Q: What chemical problem does this site on the N-terminal domain of a Streptomyces resolvase pose?

A: It mixes greasy side chains with charged and polar groups, many of them on loops. A binder has to cover the nonpolar surface without burying polar atoms that have no partner. The structures and binding effects described here may be plausible, but all are computed, and none is measured.

Q: The target sequence is: MTSRAIQIEQPRVPAGTTLVLYACLPASLGAQADNTVDAARRYAKEANCEIVAEFVDRADPLGERDGCPGWHNALDAVEAGTAKGIVTPLMVMLGRGKTEHLAAWQQRTGAYLLTSSAIDSPKASGLLTQDAA

The starting minibinder is: QPYYSPPVLYVAALLKPEQRKKFLEIIRKVAKGEITEEEYMEELEKVMPEYAEDEGVRRFFRGIYREVRRRAQ

The two are predicted to dock like this:
């Protein structure tokens, strides 16, 4: 149940928006990694979006993304116009120390960023994130 | 009852056994309402000092605190 004090108008992702799914998960995580990716898929589907590619890195989700080929592939898909945004299980998976760079990238590209985790509600993120409608 | 939501599991999977034990004890205290968010952040800095200054990681850890508290209620 949400407190009522303020009506917050959430940005809506248009139906049919194409997304890439990106996740960065510890190599040791095992089966929980599949569940995490599945949750992001379901979130995008419930938002009436289409996942056109999935990229998963098995690395430290709290670390940098410079050496993560899946992350670079996700960025490339948005830059190329193949996808209009990224859905991720957690915003922190988009990289340590990247908040200002990601915000500038998002403003330049107009990309949508969606997260399936409750801990990334708009109140908690320094990035412009959209909730599913 | 331990509150091992997926983000807690991700952090635990990164830690050496001694750090993992300390981390999970901190999570247990959060679940029981025994420490405040600021006390939690201070305890985490002792366990994982290498992440203490990254603002995105700090927001992630604060998100974990709030989610653990929410699920415990």
């Amino acid at each position: 149940m949400t407190s009522r004090a303020i009506q917050i108008e959430q940005p809506r992702v248009p139906a049919g928006t194409t997304l890439v799914l990106y996740a960065c998960l510890p190599a040791s995580l095992g089966a929980q990694a599949d569940n995490t990716v599945d949750a992001a898929r379901r979130y995008a589907k419930e938002a009436n979006c289409e996942i056109v590619a999935e990229f998963v890195d098995r690395a430290d989700p709290l670390g940098e993304r410079d050496g993560c080929p899946g992350w670079h592939n996700a960025l490339d898909a948005v830059e190329a116009g193949t996808a209009k945004g990224i859905v991720t299980p957690l915003m922190v998976m988009l990289g340590r120390g990247k908040t200002e760079h990601l915000a500038a990238w998002q403003q330049r590209t107009g990309a949508y960023l969606l997260t399936s985790s409750a801990i990334d509600s708009p109140k908690a993120s320094g990035l412009l994130t959209q909730d599913a409608a | 009852q331990p509150y091992y939501s997926p983000p807690v599991l991700y952090v635990a999977a990164l830690l050496k056994p001694e750090q993992r034990k300390k981390f999970l004890e901190i999570i247990r205290k959060v679940a029981k309402g025994e420490i405040t968010e600021e006390e939690y952040m201070e305890e985490l800095e002792k366990v994982m000092p290498e992440y203490a200054e990254d603002e995105g990681v700090r927001r992630f850890f604060r998100g974990i605190y709030r989610e653990v508290r929410r699920r415990a209620q």

Each round mutates the binder and compares it with the best design so far, the reference. What does Leu14Ala do in the first helix?

A: It scores level with the reference, which stays. Leu14 lies against the target's Pro26, Asp60, Pro61 and Leu62, while alanine only grazes the first three. Binder Val11 now reaches Leu62, perhaps compensating, and the salt bridge from binder Asp54 to target Arg96 disappears.

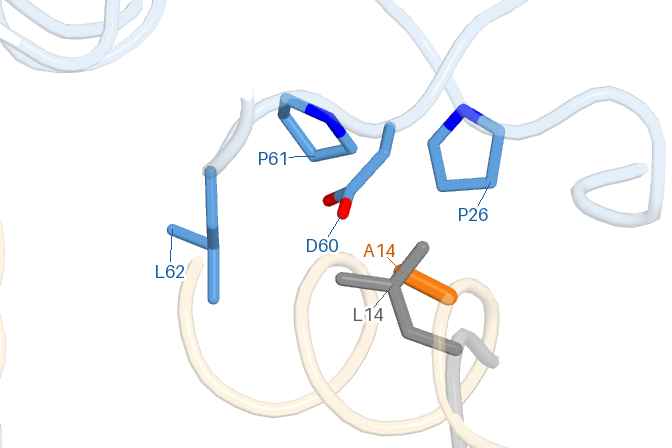
Leu14Ala beside target Pro26, Asp60, Pro61 and Leu62, with the old side chain gray, the new one orange and target residues blue. Each close-up shows one of several predicted models, with close polar atoms joined by dashes; the text counts only contacts that most of the models share.

Q: What about Phe60Tyr, in the fourth helix?

A: That is a large predicted loss. Phe60 nestles among the target's Leu62, Leu90, Val92 and Ile119, and the mutant cannot be placed reliably. Tyrosine adds only a hydroxyl, which probably finds neither room nor a hydrogen-bond partner among these hydrocarbon side chains.

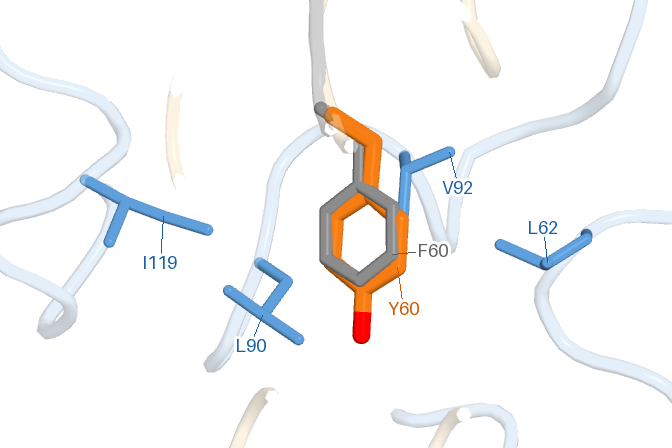
Phe60Tyr overlaid on the reference pose, with target Leu62, Leu90, Val92 and Ile119.

Q: And Gly63Tyr, a turn further along?

A: It scores far below the reference. Gly63 just brushes target Ile119, and with tyrosine no trustworthy pose emerges. The helix may pass too close to the target here to admit a bulky ring.

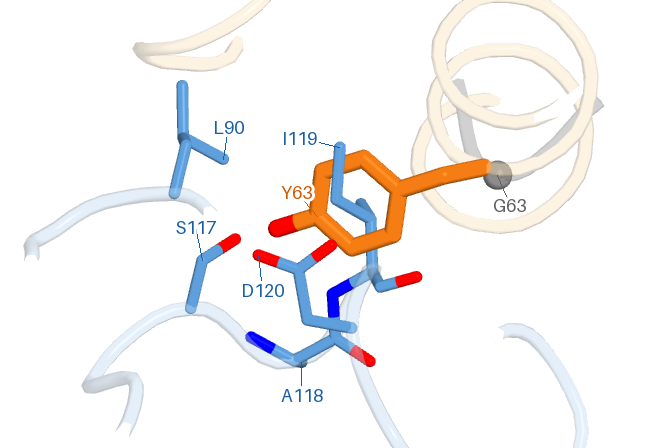
Gly63Tyr overlaid on the reference pose, with target Leu90, Ser117, Ala118, Ile119 and Asp120.

Q: How does Val57Ile fare in the same helix?

A: Predicted binding is about the same. Isoleucine keeps valine's contact with target Leu62 and also reaches Arg96, while binder Asp54 loses its salt bridge to that arginine. The extra carbon seems to fit without paying off.

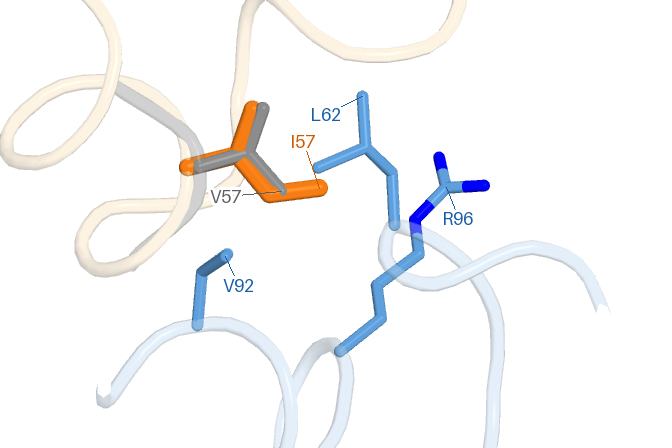
Val57Ile with target Leu62, Val92 and Arg96.

Q: What happens with Glu50Trp, in the loop before that helix?

A: There is no clear change in silico. Both residues make a backbone hydrogen bond with target Arg96, which would explain why such different side chains are interchangeable. Elsewhere, the backbone hydrogen bond between binder Ala13 and target Ser28 drops out.

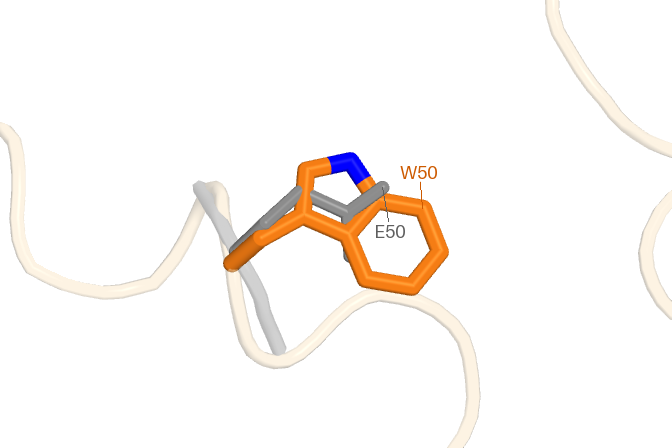
Glu50Trp, with no target residue near enough to be drawn.

Q: What does Phe60His do?

A: It is predicted to diminish binding sharply. Phenylalanine's fit against target Leu62, Leu90, Val92 and Ile119 gives way to an uncertain pose. Histidine is smaller than phenylalanine and tyrosine larger, but both bring polar atoms, suggesting that this pocket prefers a purely nonpolar side chain.

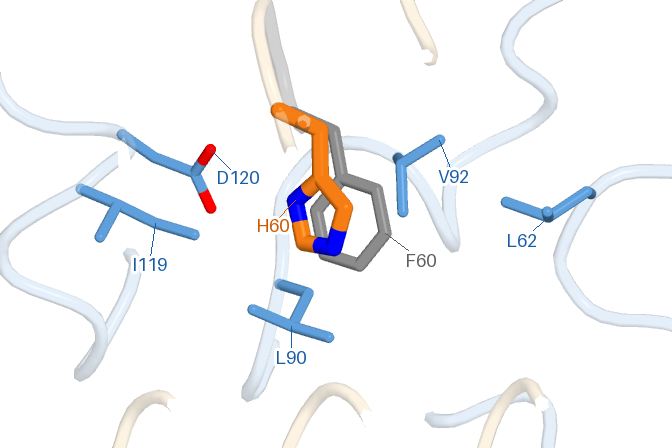
Phe60His with target Leu62, Leu90, Val92, Ile119 and Asp120.

Q: And Asp54Ser, in the binder's loop?

A: It ties with the reference. Aspartate rests against target Arg96, forms a salt bridge with it and hydrogen-bonds to the backbone of Gly97. Serine keeps only the bond to Gly97. The charge pair appears to be worth little, as is common where water competes for both partners.

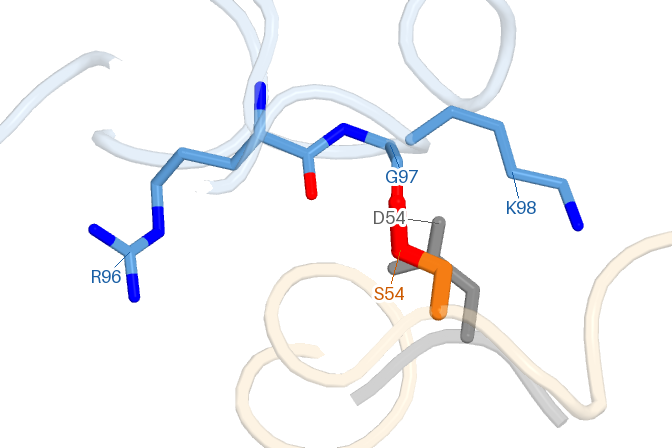
Asp54Ser with target Arg96, Gly97 and Lys98.

Q: What comes of Tyr51Leu, in the same loop?

A: It underperforms heavily in silico. Tyr51 hydrogen-bonds to target Asp60 and leans on Leu62 and Arg96, whereas the leucine variant has no dependable placement. Leucine lacks both the hydroxyl and the flat ring, so either or both could matter.

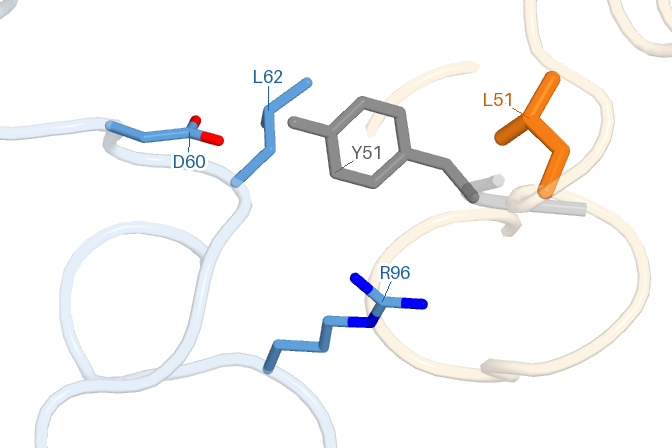
Tyr51Leu overlaid on the reference pose, with target Asp60, Leu62 and Arg96.

Q: How about Asp54Tyr?

A: The prediction hardly moves. Tyrosine lies against target Arg96 and hydrogen-bonds to it, replacing the salt bridge and the bond to Gly97. Binder Val57 also gains contact with Arg96. With serine tolerated too, this position seems to accept varied polar side chains.

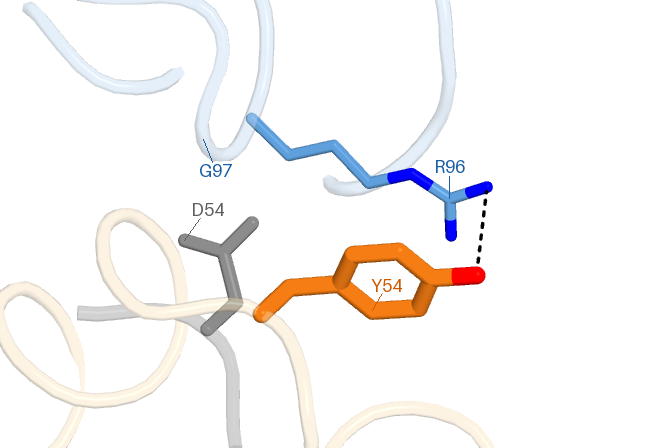
Asp54Tyr with target Arg96 and Gly97.

Q: What does Arg59Gln do in the fourth helix?

A: It brings neither a predicted gain nor a loss. Arginine hydrogen-bonds to target Thr99 and touches Ser125, while glutamine settles against Ala124 instead. Binder Asp54 again loses its salt bridge. Neither polar link looks essential.

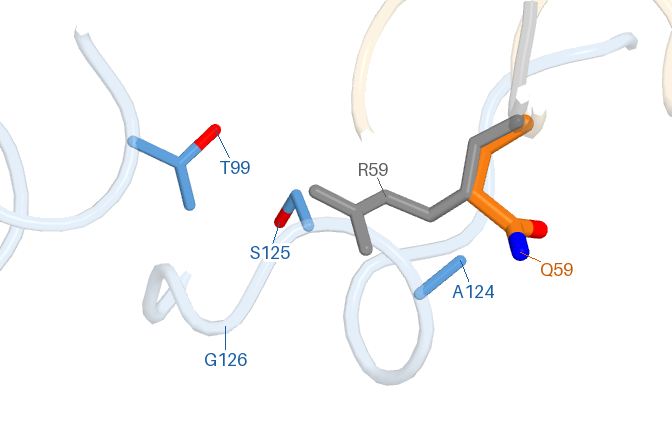
Arg59Gln with target Thr99, Ala124, Ser125 and Gly126.

Q: And Tyr10His, in the first helix?

A: It scores below the reference. Tyr10 spreads across the target's Leu25, Leu29, Thr36, Leu90 and Met93 and hydrogen-bonds to Thr36. Histidine only skims Asn35, Thr36 and Ala39, and the binder shifts. Its Ala13 lets go of target Pro26 and Ser28, and its Leu14 leaves Asp60, though its Ile64 meets Ile119. A polar ring probably suits this largely greasy patch poorly.

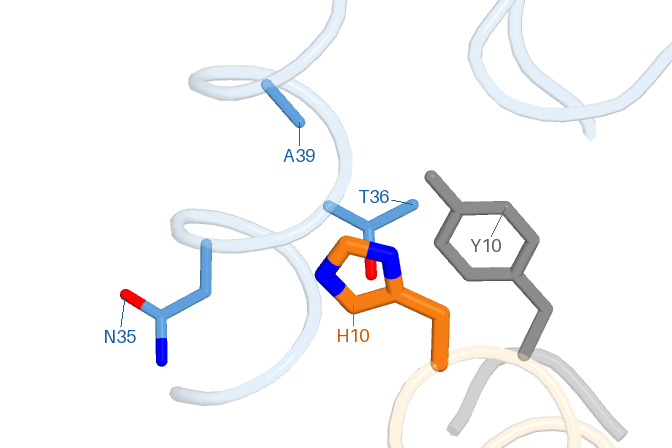
Tyr10His with target Asn35, Thr36 and Ala39, the old binder overlaid on the new pose.

Q: What follows from Leu14Ile?

A: It outperforms the reference in silico and takes its place. Isoleucine keeps leucine's contacts with target Pro26, Asp60 and Leu62 but leaves Pro61. Binder Ala13 gains contact with target Leu29 and loses its bond to Ser28, and binder Asp54 loses its salt bridge. Since alanine at position 14 makes no difference, shape may matter more than bulk, but the contacts do not clearly explain the gain.

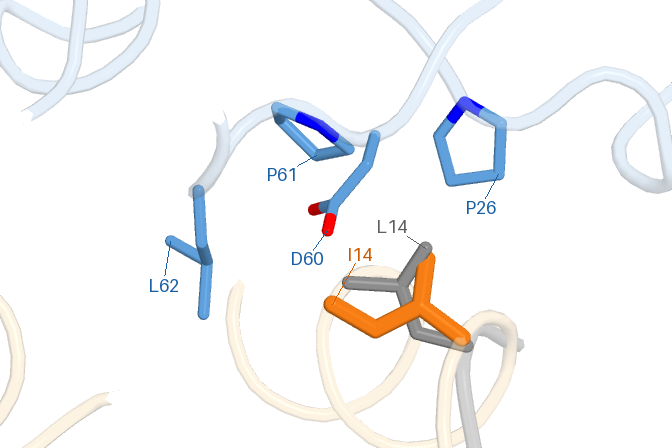
Leu14Ile with target Pro26, Asp60, Pro61 and Leu62.

Q: What does Tyr10Ile do on that background?

A: It is predicted to boost binding, so the reference now carries both isoleucines. Ile10 touches target Leu25 and Pro61, giving up tyrosine's broader reach and its hydrogen bond to Thr36. Binder Ala13 regains its bond to target Ser28, while binder Ile14 leaves Asp60. Taken with histidine, this suggests that a compact nonpolar group seats the helix well and that neither ring nor hydroxyl is required.

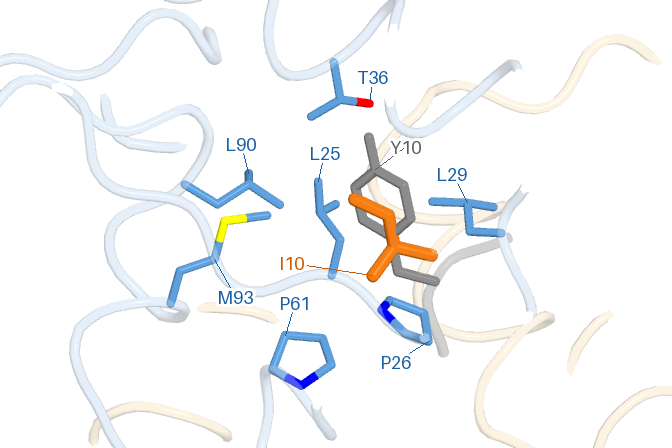
Tyr10Ile with target Leu25, Pro26, Leu29, Thr36, Pro61, Leu90 and Met93.

Q: How does Gly56Ser fare in the fourth helix?

A: It scores on a par with the reference and is not kept. Glycine is in faint contact with target Val92 and Thr99, while serine hydrogen-bonds to the backbone of Gly97. The new bond may merely repay the cost of stripping water from both groups.

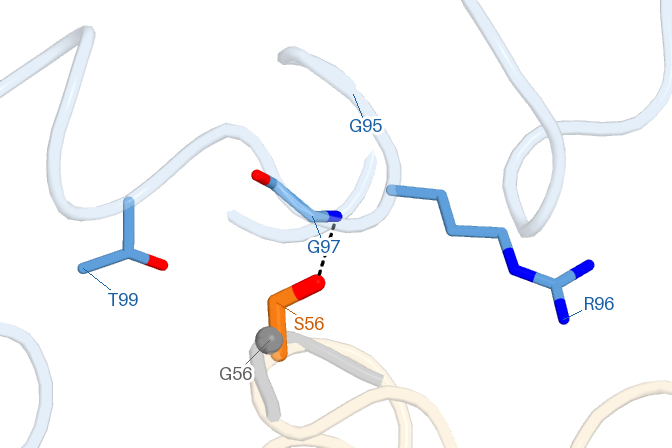
Gly56Ser with target Gly95, Arg96, Gly97 and Thr99.

Q: And Phe61Met?

A: Predicted binding is essentially unchanged. Phenylalanine presses on target Leu62, which methionine scarcely reaches. Binder Ile14 recovers contact with target Asp60, and binder Ala13 loses its bond to Ser28. This ring appears dispensable, perhaps because other binder residues also cover Leu62.

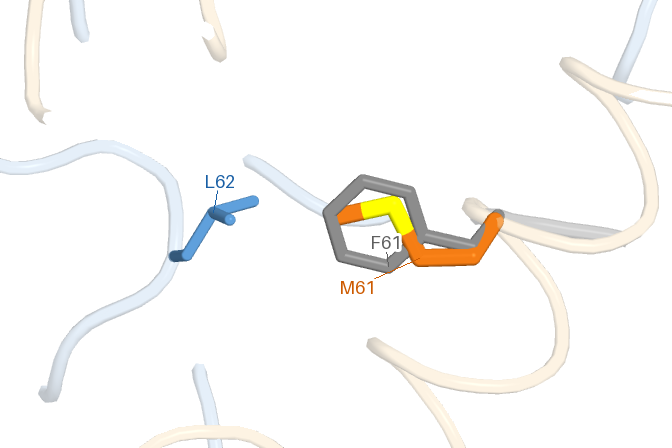
Phe61Met with target Leu62.

Q: What about Pro7Met, in the first helix?

A: The result is a predicted loss. Both residues sit against target Leu90 and Ile119. Binder Pro6 gains contact with target Gln32 and binder Ile10 with Leu29, while binder Glu67 comes off Ile119. These shifts offer no clear explanation, though proline's rigidity may help hold the start of the helix in place.

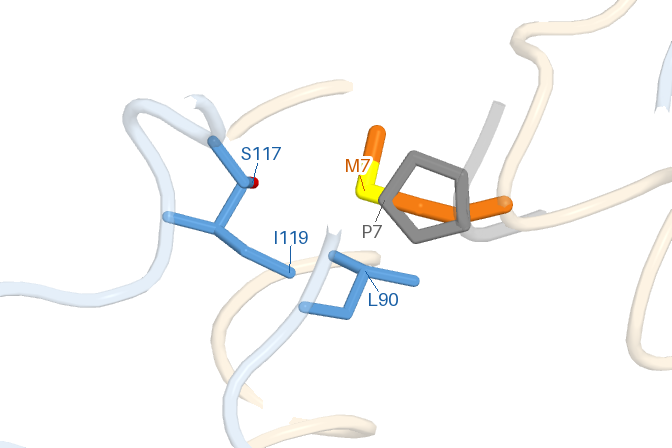
Pro7Met with target Leu90, Ser117 and Ile119.

Q: What does Lys22Arg do in the second helix?

A: It leaves the prediction much as it was. Neither residue makes lasting contact with the target, and the positive charge is preserved, so little effect would be expected.

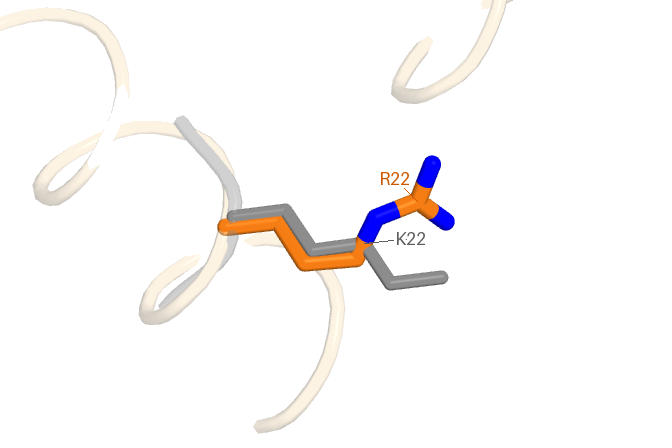
Lys22Arg, with no target residue near enough to be drawn.

Q: Which design comes out best overall?

A: The one carrying Leu14Ile and Tyr10Ile. It scores far above the starting design, with a confidently predicted interface, and its sequence is: QPYYSPPVLIVAAILKPEQRKKFLEIIRKVAKGEITEEEYMEELEKVMPEYAEDEGVRRFFRGIYREVRRRAQ

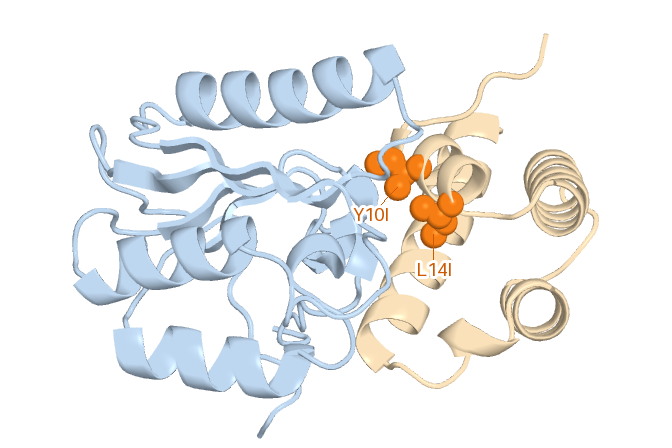
The final complex, with the target pale blue, the binder pale orange and the side chains at binder positions 10 and 14 as orange spheres.

Q: So what does this target want from a binder?

A: The predictions favor a nonpolar core built around the target's Leu62. Binder Phe60 fills the pocket that Leu62 forms with Leu90, Val92 and Ile119, and binder Tyr51 covers Leu62 while hydrogen-bonding to target Asp60. In the first helix they favor compact, branched isoleucines at position 10, against target Leu25 and Pro61, and at position 14, against Pro26 and Leu62. They also favor keeping binder Pro7 and Gly63, both close to target Ile119.

The changes they disfavor are polar rings at binder position 60, histidine at 10, leucine at 51, methionine at 7 and a bulky ring at 63. Binder positions 22, 50, 54, 56, 57, 59 and 61 tolerate the substitutions tried. Adding or removing polar links to the target's Arg96, Gly97 and Thr99 changes predicted binding little, so the fit of the nonpolar surfaces looks the more promising thing to refine.